Biochemist: The target is a bacterial serine O-acetyltransferase.

Target sequence: MHSIDIYHAVNLPDVFFLEHPVGSVFGRAEYGTNFFAMQNCTVGGNRDRKTGELFYPVIGDNVKMYSGSKIIGKSKIGNNVTLAANTYVKDIEIPDGATVFGQSPNLVVKFLK

Starting minibinder: SEISDDQLARLIAQAFGVSVAEGRRIIRIAEESGADSNQFLQDLAEMMDVNAQAPFSDDPARIRAMRRRVKQKFVDNLSPKGAAEFLEIVKNF

Here is the predicted structure of the unmutated complex.
């Protein structure tokens, strides 16, 4: 049995990996190549209540979403970004190569050199 | 929104079931080893995911094997001295 809900307006990339997507919801967004997600992940847009305009995430290449992580609203996720388990990103830009922890607006974004 | 050493130490402590003070010692070990910082954070995120899966697993031996594999990635990112110190800190994990 599969508990995956893909919104019918979704344009998936040519390469798309769902390792353990049980309980995941992949809504309208732009998805890059090599998108990887574990269980209970959510990707979804948000609507401007006044204009009706749909805001949706733009997700780069080689993005990995660990268990329970969420990308919501007008978020721009760079290439090679990793969201740790239960990370909740909403309405923010995450730069390329980041590993992200925490929950919006108190996100922790780290690029140790 | 950059992570402080305190926040990172708390994440490490949670991931390995050690004290925050021990988490801070692991940060210093990684720094002194010249560890690849991006790799360290990737491995931490992976360990946190294994831990998130553990309550839902019907195979605890598999979870232990996964944790051992991810722990080895930390070791591979450290100097030989750093790896020995790290393994002592997380010996009960």
């Amino acid at each position: 049995m599969h508990s995956i809900d893909i919104y019918h307006a979704v344009n998936l990339p040519d390469v798309f990996f769902l390792e353990h997507p049980v309980g995941s919801v992949f809504g309208r967004a732009e998805y890059g190549t090599n998108f990887f997600a574990m269980q209970n992940c959510t990707v979804g847009g948000n609507r401007d209540r006044k204009t009706g305009e749909l805001f949706y995430p733009v997700i780069g290449d080689n993005v990995k979403m660990y268990s329970g992580s969420k990308i919501i609203g007008k978020s721009k996720i760079g290439n090679n970004v990793t969201l740790a388990a239960n990370t909740y990103v909403k309405d923010i830009e995450i730069p390329d190569g980041a590993t992200v922890f925490g929950q919006s607006p108190n996100l922790v974004v780290k690029f140790l050199k | 929104s950059e992570i402080s050493d305190d926040q990172l130490a708390r994440l490490i402590a949670q991931a390995f079931g050690v004290s925050v003070a021990e988490g801070r010692r692991i940060i210093r070990i990684a720094e002194e080893s010249g560890a690849d910082s991006n790799q360290f954070l990737q491995d931490l995120a992976e360990m946190m995911d294994v831990n998130a899966q553990a309550p839902f697993s019907d195979d605890p031996a598999r979870i232990r094997a996964m944790r051992r594999r991810v722990k080895q990635k930390f070791v591979d990112n450290l100097s030989p001295k750093g790896a020995a110190e790290f393994l002592e800190i997380v010996k009960n994990f």

Structural biologist: All the structures and binding effects we discuss are computed, not measured.

Biochemist: The first mutant is D49E, in the binder's third helix. Asp49 lies against the target's Met38 and Tyr66 and hydrogen-bonds to the backbone and side chain of its Ser67. What happens?

Structural biologist: Binding is predicted to strengthen greatly, and this becomes the current lead. Glu49 keeps those interactions and also nestles against Ser67. Nearby, binder Ala45 gains contact with target Phe101, while binder Ile3 loses target Lys110. The extra methylene probably lets the carboxylate reach the Ser67 loop more comfortably.

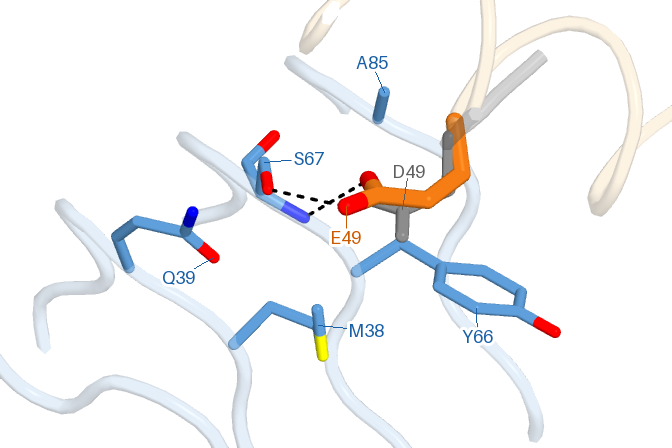
D49E beside target Met38, Tyr66 and Ser67, with the old side chain gray, the new one orange and target residues blue. Only one of the repeated predictions is pictured each time, with dashes for its possible hydrogen bonds; the description keeps to bonds found in a majority of the models.

Biochemist: What about L41Q with A52F, in the same helix? Leu41 rests on the target's Thr99, Phe101 and Lys110, and Ala52 only grazes its Ala85.

Structural biologist: This is expected to be a far weaker binder, with no reliable binding geometry. Glutamine may be too polar for that largely nonpolar patch, or phenylalanine may crowd the Ala85 loop.

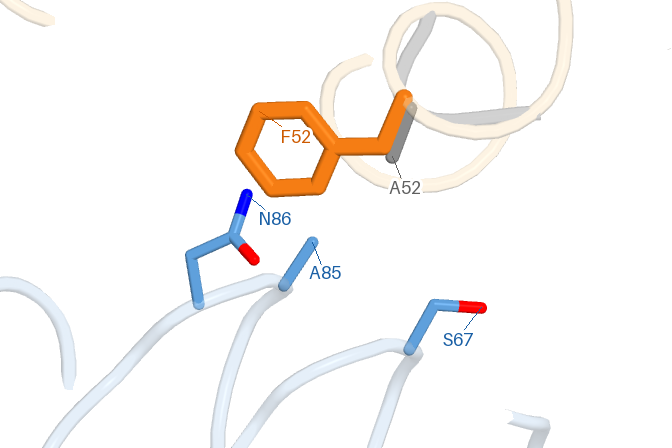
A52F superimposed on the lead's pose, near target Ser67, Ala85 and Asn86.

Biochemist: And L11I with L41Y? Leu11, in the first helix, touches target Phe101, and Leu41 is still on Thr99, Phe101 and Lys110.

Structural biologist: The pair is predicted to strengthen binding, so both edits join Glu49 in the current lead. Tyr41 covers the same residues, and Ile11 reaches target Val108 as well as Phe101. The pose shifts: binder Gln7 hydrogen-bonds to the backbone of target Asn106 and binder Met48 meets target Ala84, while Ile3 leaves Val108 and Ala45 leaves Phe101. Fuller coverage of the target's strands may explain the gain, but neither edit can take the credit alone.

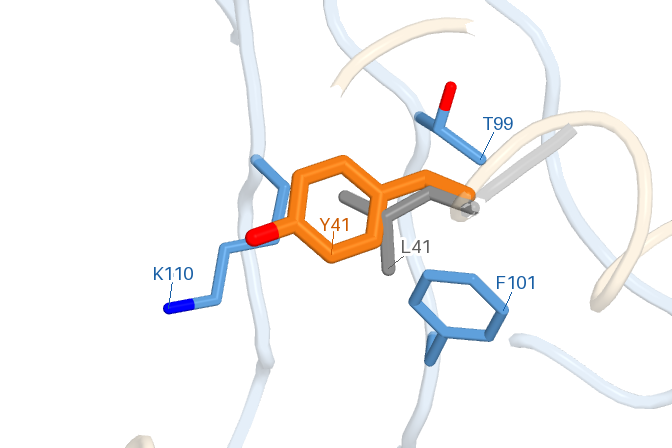
L41Y with target Thr99, Phe101 and Lys110.

Biochemist: Next is L8W with Y41E. Leu8, in the first helix, just brushes target Val108 and Lys110, and Tyr41 occupies the patch beside Phe101.

Structural biologist: Predicted binding weakens sharply, and the binder has no dependable placement. Although Lys110 is close, glutamate probably pays heavily for shedding water against Phe101. The bulky tryptophan could also interfere.

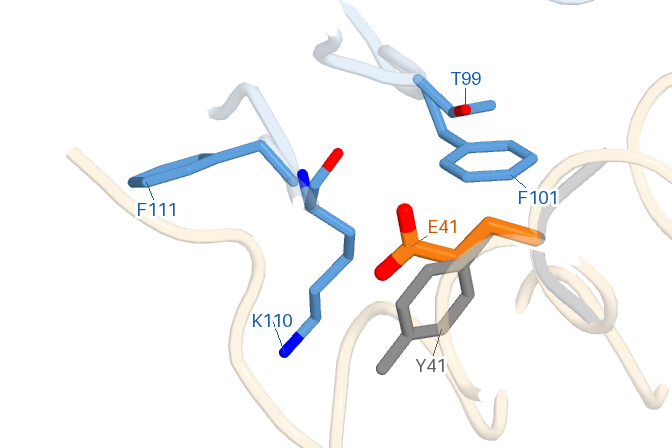
Y41E overlaid on the lead's pose, among target Thr99, Phe101, Lys110 and Phe111.

Biochemist: How does Y41L with E49G fare? Tyr41 is on its strand patch, and Glu49 contacts target Met38 and Tyr66 while hydrogen-bonding to Ser67.

Structural biologist: It is expected to bind far more weakly, and its position is uncertain. Leu41 was compatible with an earlier lead, so I suspect mainly the glycine, which has no side chain to offer Ser67 and tends to destabilize helices.

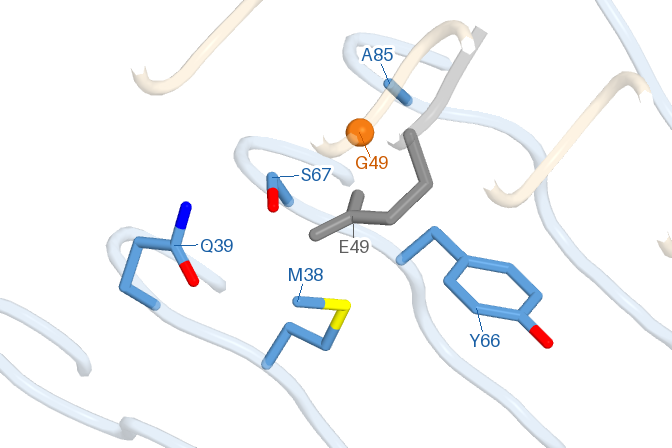
E49G near target Met38, Tyr66 and Ser67.

Biochemist: What about Y41F alone? Tyr41 contacts the target's Thr99, Phe101 and Lys110.

Structural biologist: Predicted binding is essentially unchanged, so the current lead keeps tyrosine. Phe41 touches the same residues, which suggests that the ring does the work and the hydroxyl adds little.

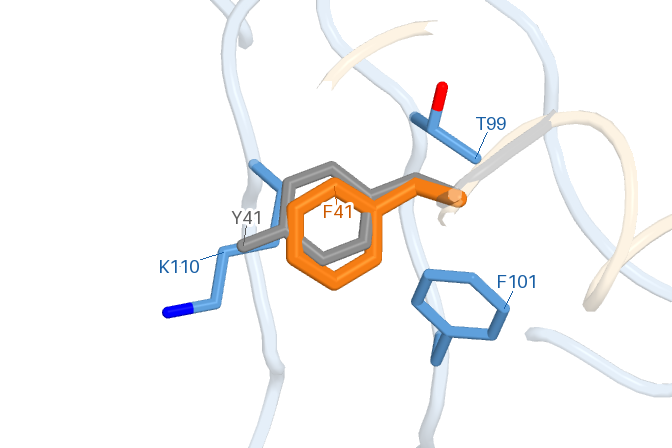
Y41F against target Thr99, Phe101 and Lys110.

Biochemist: Now E46W with E49W, about a helical turn apart. Glu46 skims target Tyr66, and Glu49 is bonded to Ser67.

Structural biologist: A much weaker binder is expected, with no trustworthy model of the complex. Tryptophan cannot accept hydrogen bonds as a carboxylate does, and the paired indole rings may be too bulky around Tyr66.

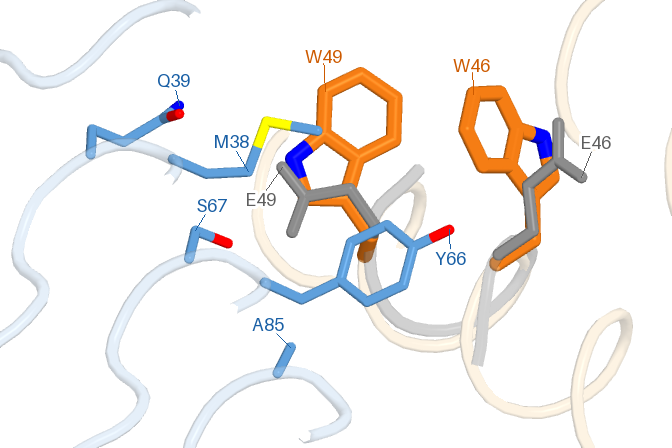
E49W and E46W around target Met38, Tyr66 and Ser67.

Biochemist: And L44H with E49F? Leu44, in the third helix, leans on target Phe101, while Glu49 sits by Met38, Tyr66 and Ser67.

Structural biologist: These edits are predicted to weaken binding severely, leaving the docking unresolved. Phenylalanine's side chain cannot hydrogen-bond to Ser67, and histidine brings polarity to a hydrophobic contact. Either could be responsible.

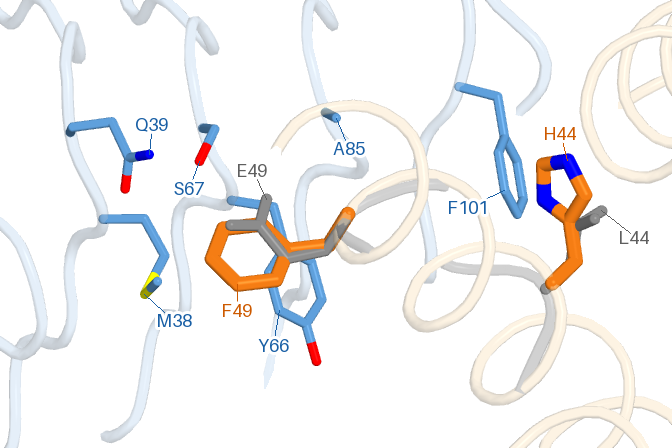
E49F and L44H placed on the lead's pose, with target Met38, Tyr66, Ser67 and Phe101.

Biochemist: Then Y41G with L44F. Both old residues touch target Phe101, and Tyr41 also spans Thr99 and Lys110.

Structural biologist: Again the prediction is far weaker binding, without a settled pose. Glycine presumably leaves the patch uncovered and loosens the helix, and a larger ring at 44 evidently does not compensate.

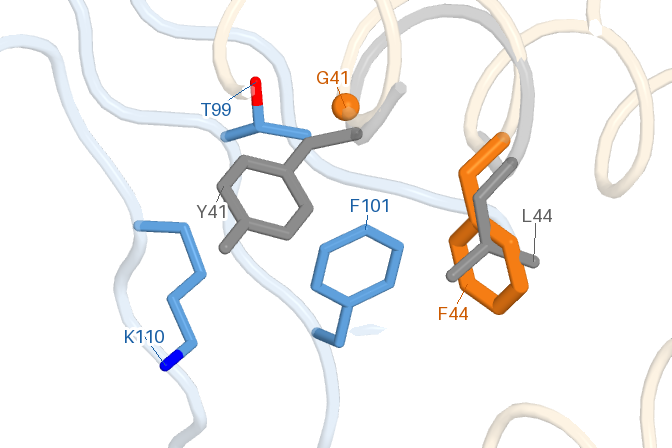
Y41G and L44F superimposed on the lead's pose, by target Thr99, Phe101 and Lys110.

Biochemist: What of Y41T with E46D? Tyr41 lies across that same patch, and Glu46 has only glancing contact with target Tyr66.

Structural biologist: The mutant is expected to be a much weaker binder. Yet Thr41 keeps tyrosine's partners, Asp46 hydrogen-bonds to Tyr66, binder Gln53 hydrogen-bonds to target Gln39, and Ala45 regains Phe101. Those contacts don't explain the loss. Perhaps threonine buries too little surface, and both new residues are less suited to a helix.

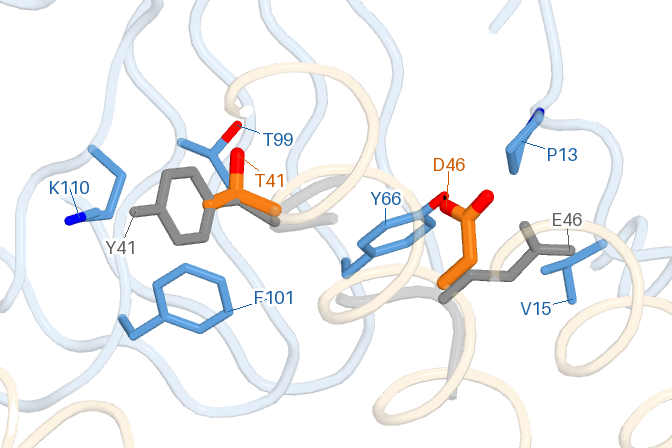
Y41T and E46D with target Tyr66, Thr99, Phe101 and Lys110.

Biochemist: And E49V by itself? Glu49 touches target Met38 and Tyr66 and hydrogen-bonds to Ser67.

Structural biologist: That edit alone is predicted to weaken binding drastically, and no convincing complex emerges. Valine is short, branched and nonpolar, so hydrophobic contact apparently cannot stand in for the bonds to Ser67.

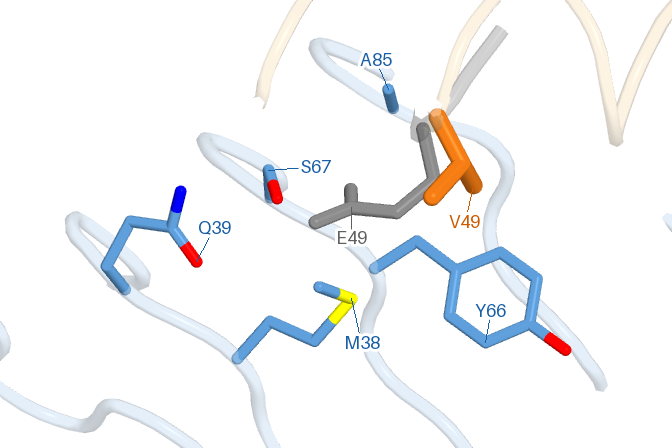
E49V beside target Met38, Tyr66 and Ser67.

Biochemist: How about Y41L with E49N? The old residues are the ring next to target Phe101 and the carboxylate at target Ser67.

Structural biologist: Expect a far weaker binder. Leu41 keeps the patch contacts, and Asn49 still hydrogen-bonds to Ser67 and touches Tyr66. However, it loses Met38 and the snug fit against Ser67, and binder Gln7 loses its bond to Asn106. Hydrogen bonding alone seems insufficient at 49, where length and charge may matter too, though the leucine could share the blame.

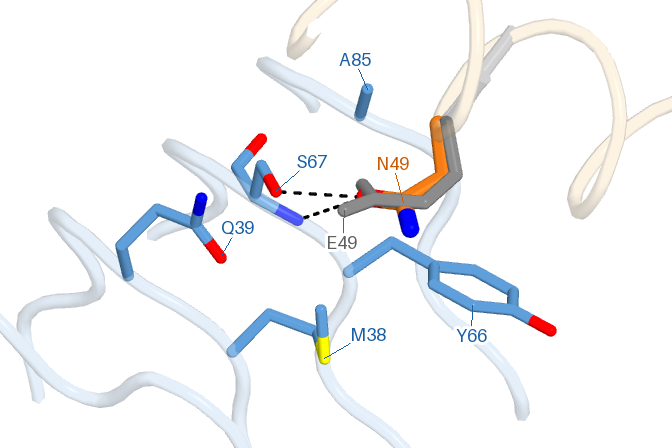
E49N near target Met38, Tyr66 and Ser67.

Biochemist: What does E49R do? It replaces the same glutamate, by the target's Met38, Tyr66 and Ser67.

Structural biologist: Binding is predicted to weaken greatly, and the binder cannot be placed with confidence. Arginine is longer, positive and a hydrogen-bond donor, whereas this loop appears to favor a negatively charged acceptor of glutamate's size.

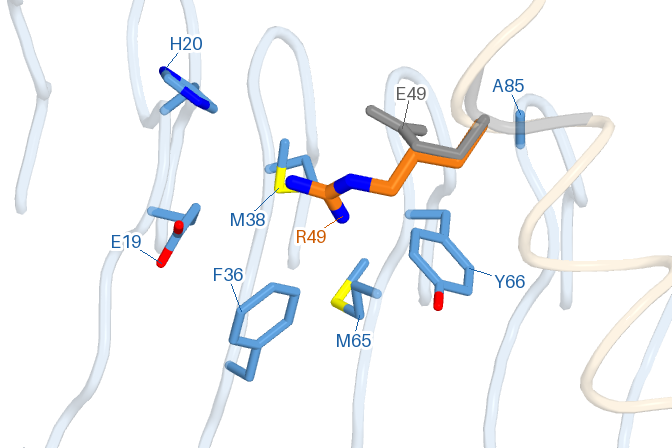
E49R overlaid on the lead's pose, with target Glu19, His20, Phe36, Met38 and Tyr66.

Biochemist: And Q7I, in the first helix? Gln7 touches target Val108 and hydrogen-bonds to the backbone of target Asn106.

Structural biologist: It is expected to bind about as well as the current lead, which keeps glutamine. Ile7 rests against Asn106 and Val108 without the hydrogen bond, and binder Ile11 loses Val108. Nonpolar contact may roughly offset those losses.

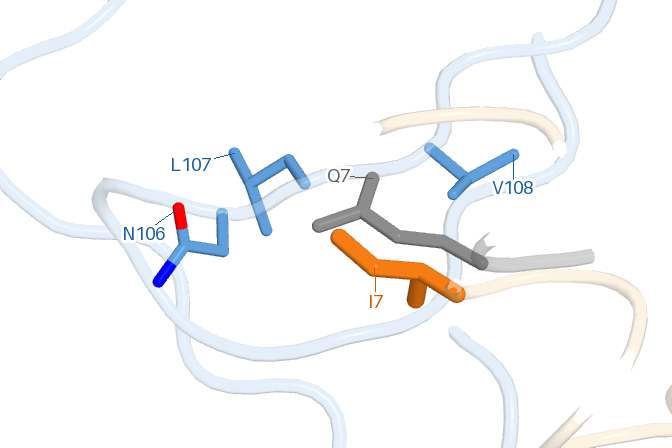
Q7I alongside target Asn106, Leu107 and Val108.

Biochemist: What about L44F with E46Y? Leu44 contacts target Phe101, and Glu46 is at the fringe of target Tyr66.

Structural biologist: They are predicted to weaken binding. Phe44 still meets Phe101, Tyr46 still only skims Tyr66, and Ile11 slips off Val108. The rings find no new partners, and the added bulk may nudge the first helix out of place.

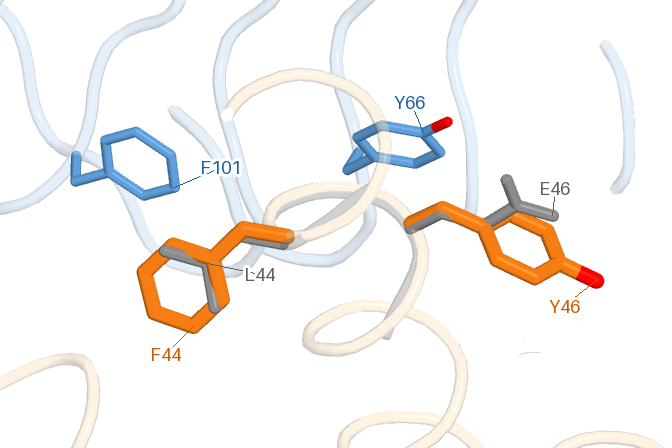
L44F and E46Y with target Tyr66 and Phe101.

Biochemist: And Q7P with Y41N? Gln7 engages the target's Asn106 and Val108, and Tyr41 its Thr99, Phe101 and Lys110.

Structural biologist: This mutant is expected to bind much more weakly. Pro7 loses the hydrogen bond and hardly reaches Val108, and Asn41 keeps Thr99 and Lys110 but loses Phe101. Binder Leu8 gains contact with Lys110. Uncovering Phe101 is a plausible cause, as is proline distorting the first helix.

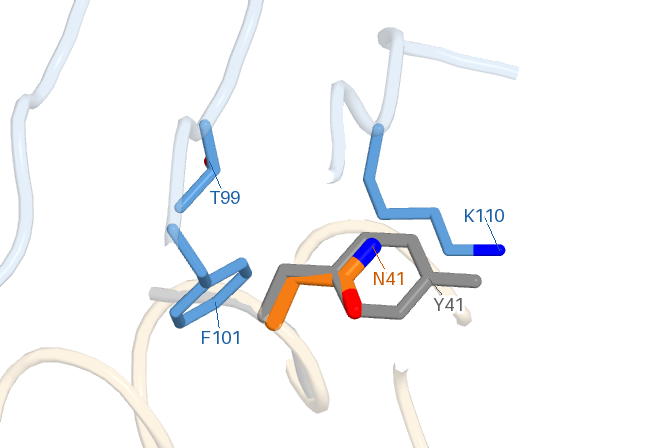
Y41N with target Thr99, Phe101 and Lys110.

Biochemist: Which design is best overall?

Structural biologist: The current lead, carrying D49E, L11I and L41Y. It is predicted to bind far more strongly than the starting design, and its interface is modelled with confidence.

Final sequence: SEISDDQLARIIAQAFGVSVAEGRRIIRIAEESGADSNQFYQDLAEMMEVNAQAPFSDDPARIRAMRRRVKQKFVDNLSPKGAAEFLEIVKNF

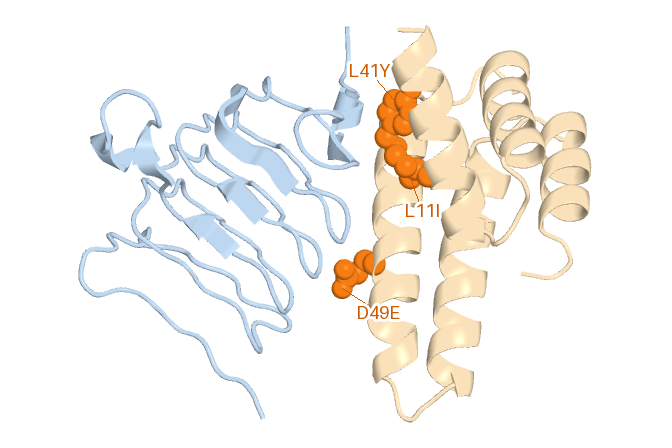
The whole final complex, with the target pale blue, the binder pale orange and side chains that differ from the start as orange spheres.

Biochemist: So what does this target want from a binder?

Structural biologist: The predictions favor a carboxylate at the Ser67 loop and hydrophobic cover around Phe101. Binder position 49 does best with glutamate, which hydrogen-bonds to Ser67 while lying against Met38 and Tyr66. Position 41 suits a large, mostly nonpolar side chain across Thr99, Phe101 and Lys110, with tyrosine and phenylalanine about equal. Binder Ile11, Leu44 and Met48 complete the cover of Phe101, and position 7 accepts glutamine or isoleucine beside Val108.

The modelled interface also has binder Gln42 hydrogen-bonding to target Thr82 and Thr99, binder Ala45 against target Tyr66 and Ala84, and a salt bridge from binder Asp5 to target Lys110, though no edit tests them.

The predictions argue against shorter, nonpolar or positive side chains at 49. With less certainty, because those edits come in pairs, they also disfavor small or strongly polar residues at 41, extra bulk at 44 and 46, and glycine or proline in the contacting helices.